Target, a type-4 uracil-DNA glycosylase from Methanocella: MDPDLERMVELLNEIDDILCCPRCDLALSRTKVVVGSGPLDARIVLIGEAPGRNEDEKGEPFVGAAGRNLDALLEKSGIQRRDVYITNVVKCRPPGNRPPRACEIEACHPYLQRQLEAISPKIIVLMGRTAAEAMLERKVNLGKEHGTVIEKGGIKYMITYHPAAMIYNQWLGDTIAGDFKKVSALLLEG

Starting binder, a nanobody: QVKLQQSGGGLVQPGGSLRLSCAASESNLIILSAGWYRQAPGNQRELVATIDILDDTEYADSVKGRFTISRDNAKNTVYLQMNNLEPGDTAVYYCNLWLPIGIDDIEEYWGQGTQVTVSS

Backbone model:
């Protein structure tokens, strides 16, 4: 097991046995818990929605179709995937790759809070409406708010679309790439 | 407004077959994820089958090899073909669709339920 992952698992086990977590009904259908990946001293954290089929099988975030879209976006913006921490608002795959329900997000939320406390990033990228609403605790209009930066508690939050949305909206690629280039610019300012 | 209309169901003898349908009221929508659930009296609702945007399917162990989920994108319709039915399959069946109503704005919809009764 990756040392950073092993350390994060230890921290999350203070809440509940994360790798065998029973906190919501997603435990009944998942294969593996997908905690996250990346260095615990990352300056950037990317937060998505939920694991898909490939992520569930491998126990790693963003390794399927949406993951390949994310890789391309990071490459175009000059961000190395190995330097960022990647996770989701829920750590278990919803059956049929459906979005997570509100009760599932709420049950899983303590893990996300602990991850962010442990990493203490400078920049958090909220990928999609689910992640944005979970973190900002309000409704979000992505059409109006993507690419905006919200500063809260010394952390910069960037709102963008989820890379999975490119599967059914091919034209979004340039839009999301533009948002990630703003993330690169913010990182250089610090 | 999007509404789901279920059809099919009814009374059937053990070993028989039924096909359930679930149609969305609007065309030109993408079904990102669909599922069939069932609920027998006194039980909690259980997941039976799912199909995602890539046509990957999953089934509860109790129905594998007997039930098939499929879809017809042109009709915005999801089907559950149920073969070799058993008394234990008696339940109200619900379809569940996740549909984009905007860019990265996905909403959950449930059908009204369809009774399936398997008796000798």
């Amino acid at each position: 097991m990756d040392p950073d992952l092993e350390r994060m698992v230890e921290l999350l086990n203070e809440i509940d046995d994360i790798l065998c977590c029973p906190r919501c009904d997603l435990a009944l259908s998942r294969t593996k818990v997908v905690v996250g990946s990346g260095p615990l001293d990352a300056r950037i954290v990317l937060i998505g929605e939920a694991p898909g089929r490939n992520e569930d099988e491998k126990g790693e975030p963003f390794v399927g179709a949406a993951g390949r879209n994310l890789d391309a976006l990071l490459e175009k913006s000059g961000i190395q995937r190995r330097d960022v921490y990647i996770t989701n608002v829920v750590k278990c795959r919803p059956p049929g790759n459906r979005p997570p329900r509100a009760c599932e997000i709420e049950a899983c939320h303590p893990y996300l809070q602990r991850q962010l406390e442990a990493i203490s990033p400078k920049i958090i990228v909220l990928m999609g409406r689910t992640a944005a609403e979970a973190m900002l605790e309000r409704k979000v209009n992505l059409g109006k708010e993507h690419g905006t930066v919200i500063e809260k508690g010394g952390i910069k939050y960037m709102i963008t679309y989820h890379p999975a949305a490119m599967i059914y909206n091919q034209w979004l690629g340039d839009t999301i790439a533009g948002d990630f280039k703003k993330v690169s610019a913010l990182l250089l300012e610090g | 407004q999007v509404k789901l209309q279920q059809s099919g169901g009814g009374l059937v003898q053990p070993g028989g077959s039924l096909r359930l349908s679930c149609a969305a009221s609007e065309s030109n929508l993408i079904i990102l994820s669909a599922g069939w659930y069932r609920q027998a009296p006194g039980n909690q609702r259980e997941l039976v089958a799912t199909i995602d945007i890539l046509d990957d399917t999953e089934y509860a162990d109790s129905v594998k090899g007997r039930f098939t989920i499929s879809r017809d994108n042109a009709k915005n319709t999801v089907y559950l073909q149920m073969n070799n039915l058993e008394p234990g399959d008696t339940a109200v069946y619900y379809c569940n669709l996740w549909l984009p109503i905007g860019i990265d704005d996905i909403e959950e919809y449930w059908g009204q339920g369809t009774q399936v009764t398997v008796s000798s």

The site centres on a target loop running from Arg93 to Arg101, and extends to Arg53, Arg129 and a largely hydrophobic patch that includes Leu142, Tyr161, Tyr168 and Trp171. Numbering is sequential along each chain rather than by an antibody scheme, and all mutations are in the binder. Every structure and every verdict on binding here comes from computation, not from measurement.

Design 1 is E108A. In the binder's CDR3, Glu108 forms a salt bridge with target Arg101. Where does this variant stand relative to the starting design in binding the target?

Prediction: Far behind. No reliable bound pose emerges, and the mutation is dropped. Alanine has neither the reach nor the charge to pair with arginine, which suggests that this salt bridge is an anchor.

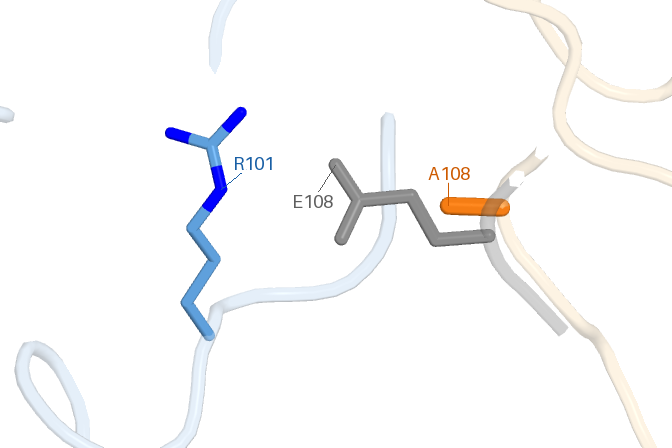
E108A beside target Arg101, with the old side chain in gray, the new one in orange and the target in blue. Only one of the repeated predictions is pictured each time, with dashes for its possible hydrogen bonds; the text counts only contacts that most of the models share.

Design 2 is S33T. Ser33, in CDR1, hydrogen-bonds to the backbone of target Gly96 and rests against target Arg98. In which direction does the mutation push binding?

Prediction: Downward, so serine stays. Threonine makes the same contacts, which leaves the loss unexplained. Its extra methyl group may sit awkwardly in a spot closely fitted to serine.

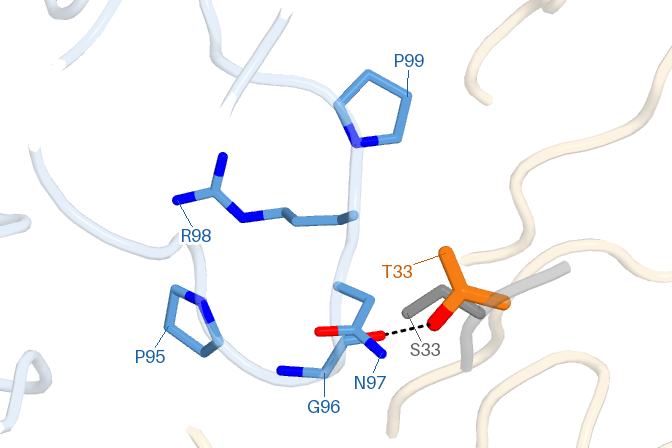
S33T beside the target loop from Pro95 to Pro99.

Design 3 is W98I. The binder's Trp98, in CDR3, lies against target Arg98, Pro99 and Arg101. Can the mutation be regarded as beneficial for engaging the target?

Prediction: No, it is highly detrimental. The binder cannot be placed with confidence, and tryptophan is retained. Its broad, flat ring probably covers the proline and arginine side chains in a way that the smaller, branched isoleucine cannot.

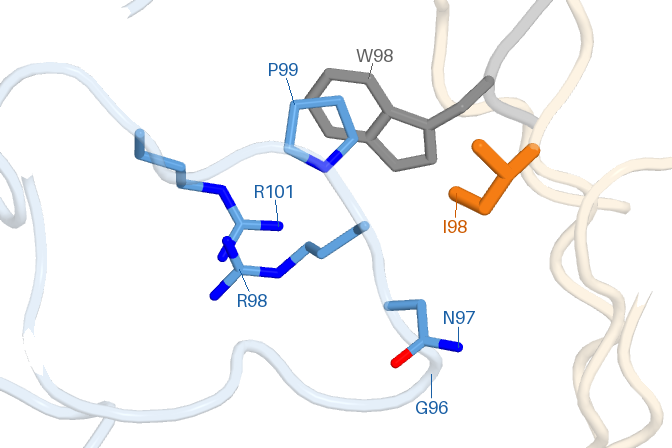
W98I with target Arg98, Pro99, Arg101 and their neighbours.

Design 4 is D105W. Asp105, in CDR3, makes a salt bridge with target Arg129. After this mutation, how well does the nanobody bind?

Prediction: Probably about as well as before, and the starting design remains the best so far. Tryptophan lies against the same arginine. Either this packing makes up for the lost charge pair, or the pair contributes little to begin with.

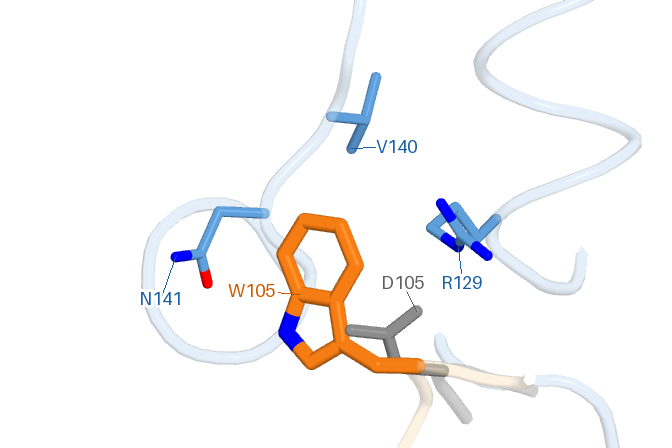
D105W near target Arg129, Val140 and Asn141.

Design 5 is I106Y. Ile106, in CDR3, touches target Pro99 and hydrogen-bonds through its own backbone to target Arg129. Would the mutation be a step backward?

Prediction: No, a step forward, and I106Y is carried into later designs. Tyrosine keeps both contacts and adds a hydrogen bond to target Glu49. Elsewhere, framework Tyr37 gains a hydrogen bond to target Arg101, while binder Asp105 and Glu108 settle against their arginine partners. The likely advantage is a ring that preserves the packing while carrying a hydroxyl to a new polar partner.

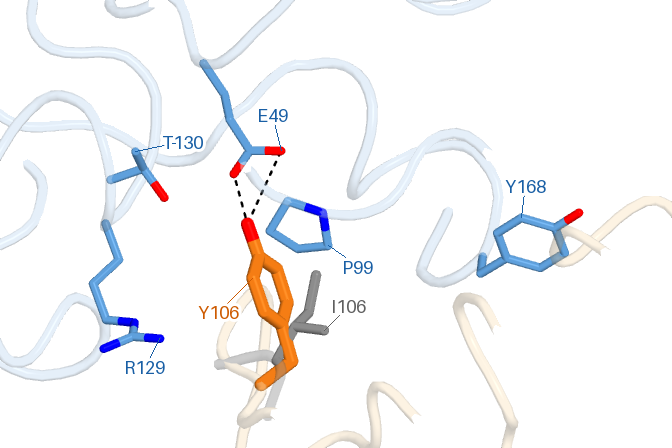
I106Y among target Glu49, Pro99, Arg129, Thr130 and Tyr168.

Design 6 is T50L. Thr50, in CDR2, sits against target Pro95 and Gly96. Is the variant a stronger or weaker binder than the best design so far?

Prediction: Much weaker, and it is set aside. Leucine touches the same residues, but binder Leu47 loses target Pro95, and binder Tyr37 and Asn96 lose their hydrogen bonds to target Arg101. The larger side chain may wedge the target loop away from the nanobody.

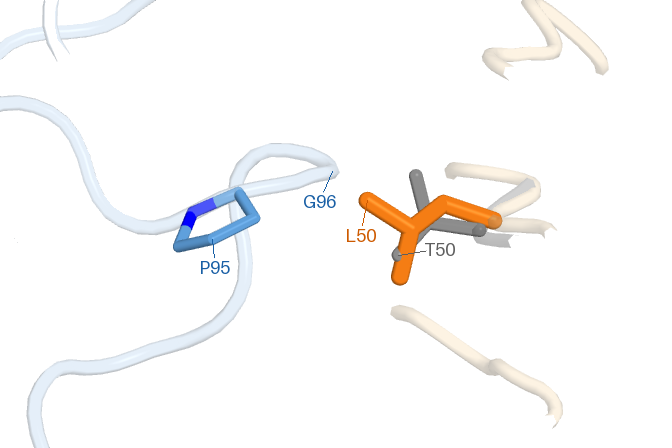
T50L against target Pro95 and Gly96.

Design 7 is D55G/P100L/D105N. Asp55 in CDR2 and Pro100 in CDR3 have no lasting contact with the target, while binder Asp105 lies against target Arg129 and pairs with its charge. Where does this variant stand relative to the best design so far?

Prediction: Ahead, and all three mutations are kept. Gly55 remains out of contact, Leu100 meets target Tyr168, and Asn105 only grazes target Arg129, against which binder Tyr106 now packs. Binder Asp104 trades contacts with target Tyr161, His162 and Ala165 for hydrogen bonds with target Arg129 and Leu142. The new hydrophobic contact is a plausible source of the gain, but no mutation is tested alone.

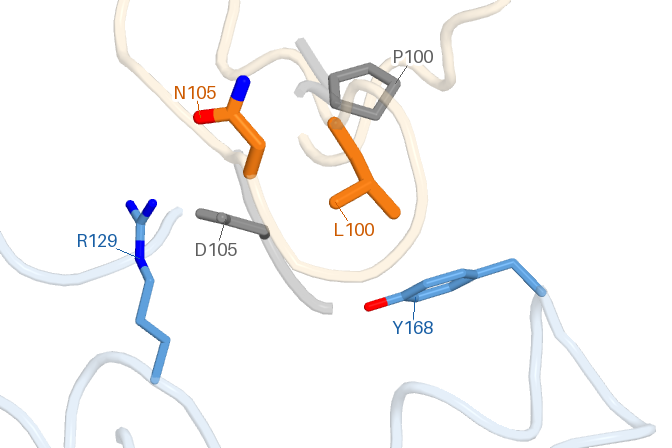
P100L/D105N with target Arg129 and Tyr168.

Design 8 is E108L. Binder Glu108 now both packs against target Arg101 and forms a salt bridge with it. Which way does the mutation move binding?

Prediction: Sharply downward, so glutamate stays. Leucine finds no stable partner. Binder Asn105 gains a hydrogen bond to target Arg129, but binder Glu107 loses its salt bridge there, and binder Tyr106 loses a bond to the backbone of target Thr130. Since alanine also fares badly, this position seems to need charge more than bulk.

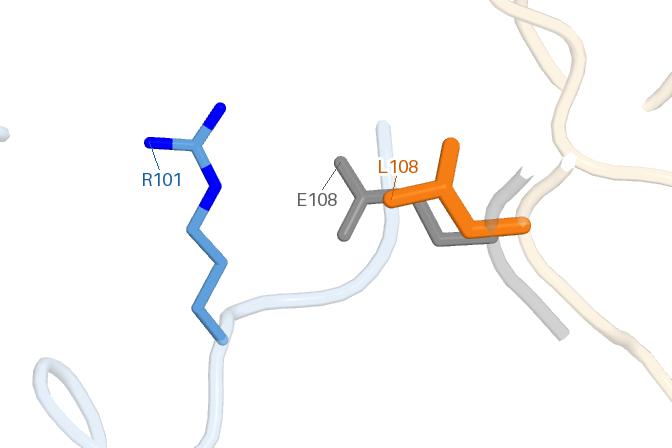
E108L beside target Arg101.

Design 9 is L32W. Leu32, in CDR1, leans on target Tyr168. Does the mutation benefit engagement of the target?

Prediction: No, it is detrimental, and it is not kept. Tryptophan still touches the tyrosine and adds a hydrogen bond to the backbone of target Asn97, but CDR3 contacts rearrange. Despite new bonds to target Arg129, those to the backbones of target Leu142 and Thr130 are lost, and binder Asp104 approaches the like-charged target Glu49. These indirect costs may outweigh the local gain.

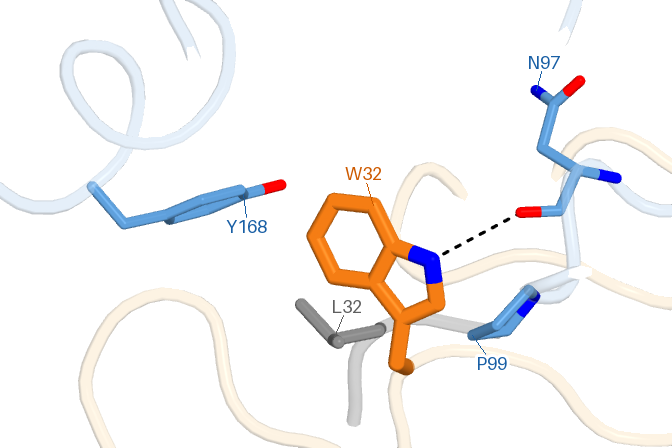
L32W with target Asn97, Pro99 and Tyr168.

Design 10 is S33M/D52E/G102R. Binder Ser33 contacts target Gly96 and Arg98, Asp52 in CDR2 hydrogen-bonds to and rests on target Asn97, and Gly102 in CDR3 just brushes target Asn169. How well does the nanobody bind after these mutations?

Prediction: Probably far less well than before. No convincing complex is modelled, and the set is discarded. All three residues grow, so crowding is a reasonable guess, though the blame cannot be assigned to any one of them.

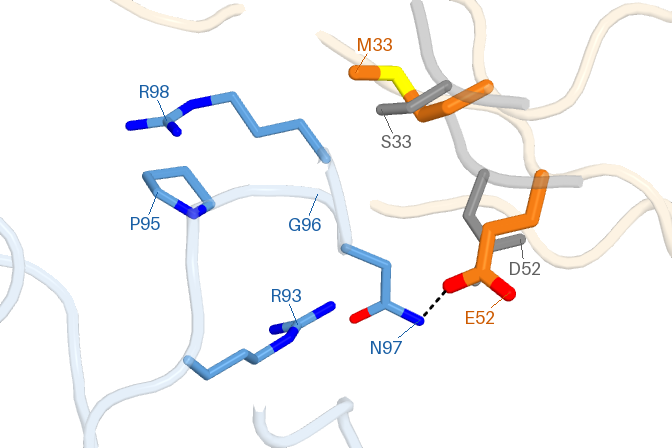
S33M/D52E beside target Arg93 and Pro95 through Arg98.

Design 11 is S33G/E58W/N96G. Besides Ser33 and its bond to target Gly96, this replaces Glu58 in CDR2, which forms salt bridges with target Arg53 and Arg93, and Asn96 in CDR3, which lightly touches target Arg101. Would this be a step backward?

Prediction: Yes, binding worsens greatly, and none of the mutations is kept. The pose is too uncertain to read contacts from. Losing the salt bridges could be costly, and two new glycines could loosen the binding surface, but these effects cannot be separated.

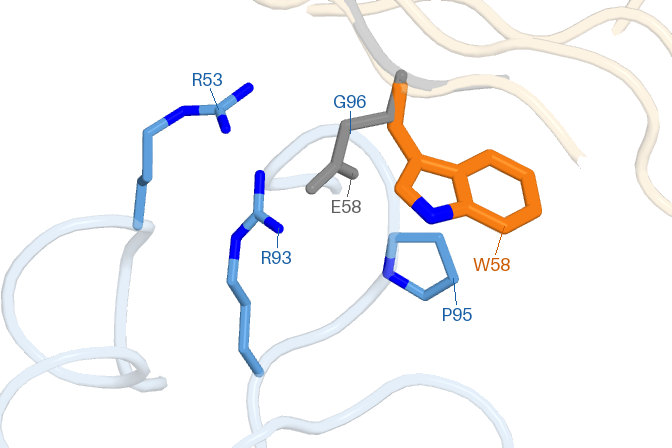
E58W laid onto the earlier design's pose, with target Arg53, Arg93, Pro95 and Gly96.

Design 12 is I103V. Ile103, in CDR3, nestles against target Tyr161 and Trp171. Does this variant bind more strongly or more weakly than the best design so far?

Prediction: Neither, it is about on par, and isoleucine stays. Valine reaches both aromatic rings and also target Leu172. This patch appears to accept either branched hydrophobic side chain.

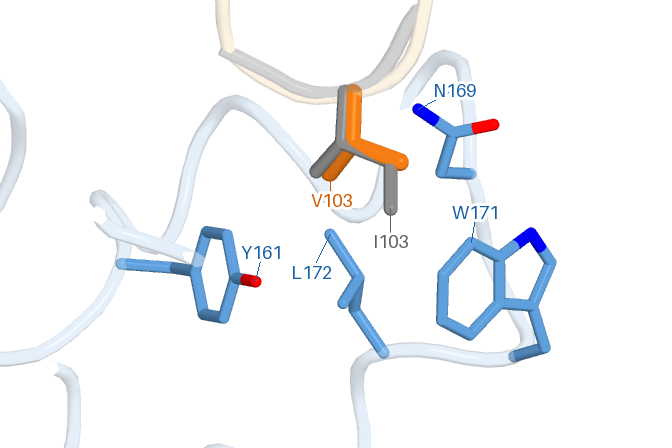
I103V among target Tyr161, Asn169, Trp171 and Leu172.

Design 13 is S33N, again replacing the serine that bonds to target Gly96 and touches target Arg98. Where does the variant stand against the best design so far?

Prediction: Far behind, so it is dropped. Asparagine keeps both contacts, but binder Thr50 parts from target Pro95. As with threonine, preserving the hydrogen bond is not enough, perhaps because a larger side chain disturbs the close fit along this loop.

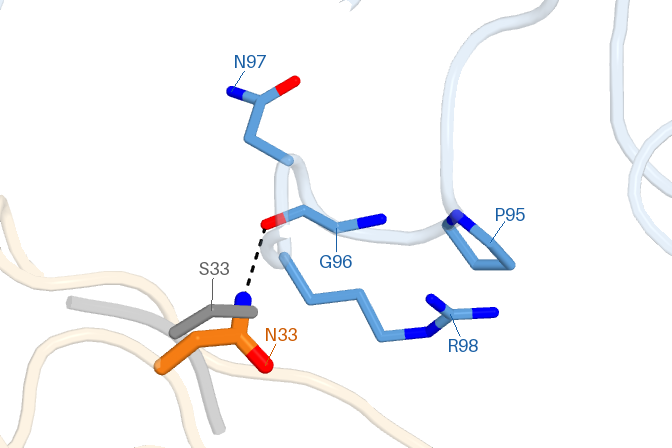
S33N beside target Pro95, Gly96, Asn97 and Arg98.

Design 14 is I51S/D104S/Y106H. Ile51, in CDR2, hardly reaches target Gly96. In CDR3, Asp104 hydrogen-bonds with target Arg129 and Leu142, while Tyr106 bonds with target Glu49, Arg129 and Thr130 and covers target Pro99. In which direction do these mutations push binding?

Prediction: Downward, and they are left behind. Ser51 stays marginal, and Ser104 touches target Leu142 and Tyr161 without the hydrogen bonds. His106 keeps only the packing on target Pro99 and its backbone bond to target Arg129. Histidine may be too short to stand in for tyrosine, although the other mutations could also contribute.

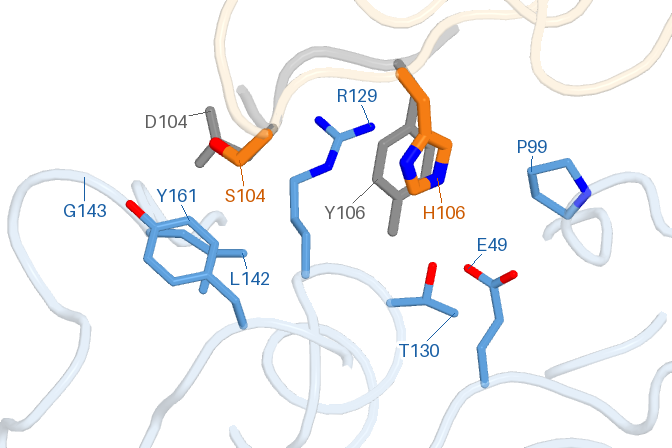
D104S/Y106H with target residues including Glu49, Pro99, Arg129, Thr130, Leu142 and Tyr161.

Design 15 is D52T/E107D/E108Y. Binder Asp52 hydrogen-bonds to target Asn97, while binder Glu107 and Glu108 pair with target Arg129 and Arg101, respectively. Can this combination be considered beneficial?

Prediction: No, it is strongly detrimental and is not adopted. No dependable pose is found. Removing the charge at position 108 might be enough to explain this, given the alanine and leucine results, so little can be concluded about the other two mutations.

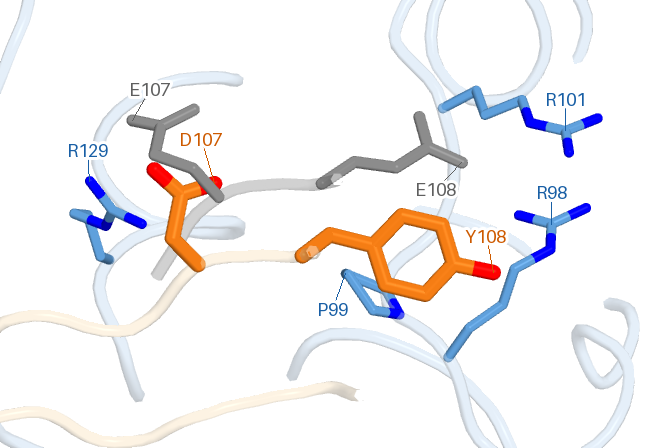
E107D/E108Y near target Arg98, Pro99, Arg101 and Arg129.

Design 16 is L32M/S33Q/Y106Q. Binder Leu32 touches target Tyr168, Ser33 meets target Gly96 and Arg98, and Tyr106 spans target Glu49, Pro99, Arg129 and Thr130. After these mutations, how well does the nanobody bind?

Prediction: Probably much less well, and the set is rejected. Met32 and Gln33 preserve the old contacts, with Gln33 also pressing on target Gly96, but Gln106 retains only target Pro99. Binder Thr50 loses target Pro95, and binder Glu107 loses its salt bridge. Crowding at position 33 and the missing tyrosine bonds may both contribute.

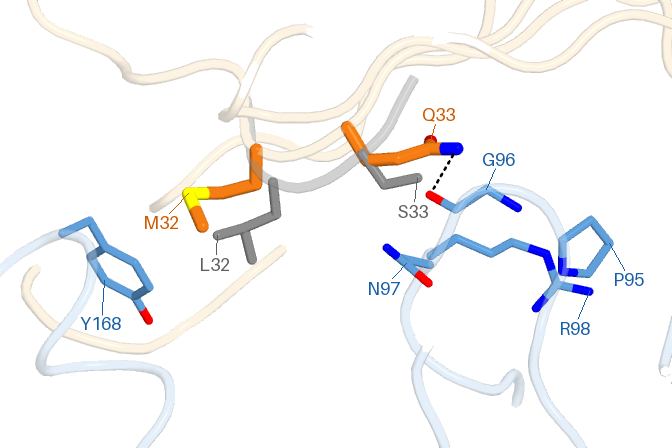
L32M/S33Q with target Pro95 through Arg98 and Tyr168.

The best design overall is design 7, which carries D55G/P100L/D105N/I106Y. It is predicted to bind far better than the starting nanobody, with a confidently modelled interface.

Its sequence: QVKLQQSGGGLVQPGGSLRLSCAASESNLIILSAGWYRQAPGNQRELVATIDILGDTEYADSVKGRFTISRDNAKNTVYLQMNNLEPGDTAVYYCNLWLLIGIDNYEEYWGQGTQVTVSS

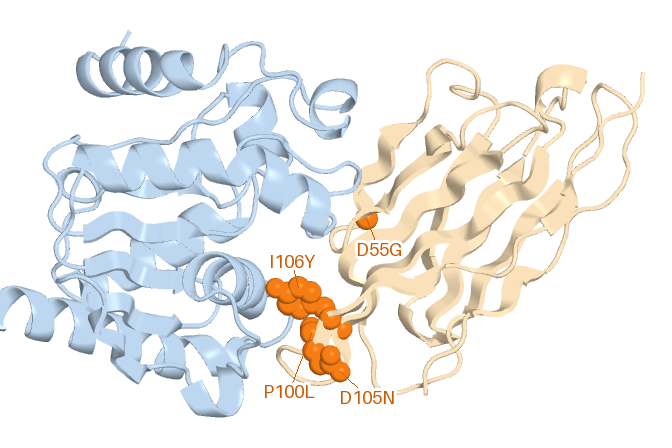
The whole final complex, with the target in pale blue, the binder in pale orange and side chains that differ from the start as orange spheres.

The predictions favor a binder that fits closely along the target's Arg93 to Arg101 loop. The clearest preferences are an acidic side chain at binder position 108 for target Arg101, a broad aromatic ring at 98, and small hydroxyl side chains at 33 and 50, namely serine and threonine. Binder Asp56, Glu58 and Glu107 meet further target arginines, and binder Asp52 meets target Asn97, though none of these is tested alone.

They also favor tyrosine at binder position 106, where it combines packing with hydrogen bonds to target Glu49 and Thr130. Aliphatic side chains appear to suit the target's aromatic patch: leucine at binder position 32, possibly leucine at 100, and isoleucine or valine at 103. Position 105 is tolerant and need not be charged. The changes to avoid are removing the charge at 108, replacing the ring at 98 with a smaller side chain, and adding bulk at 32, 33 or 50, where a replacement can keep its own contacts and still weaken predicted binding.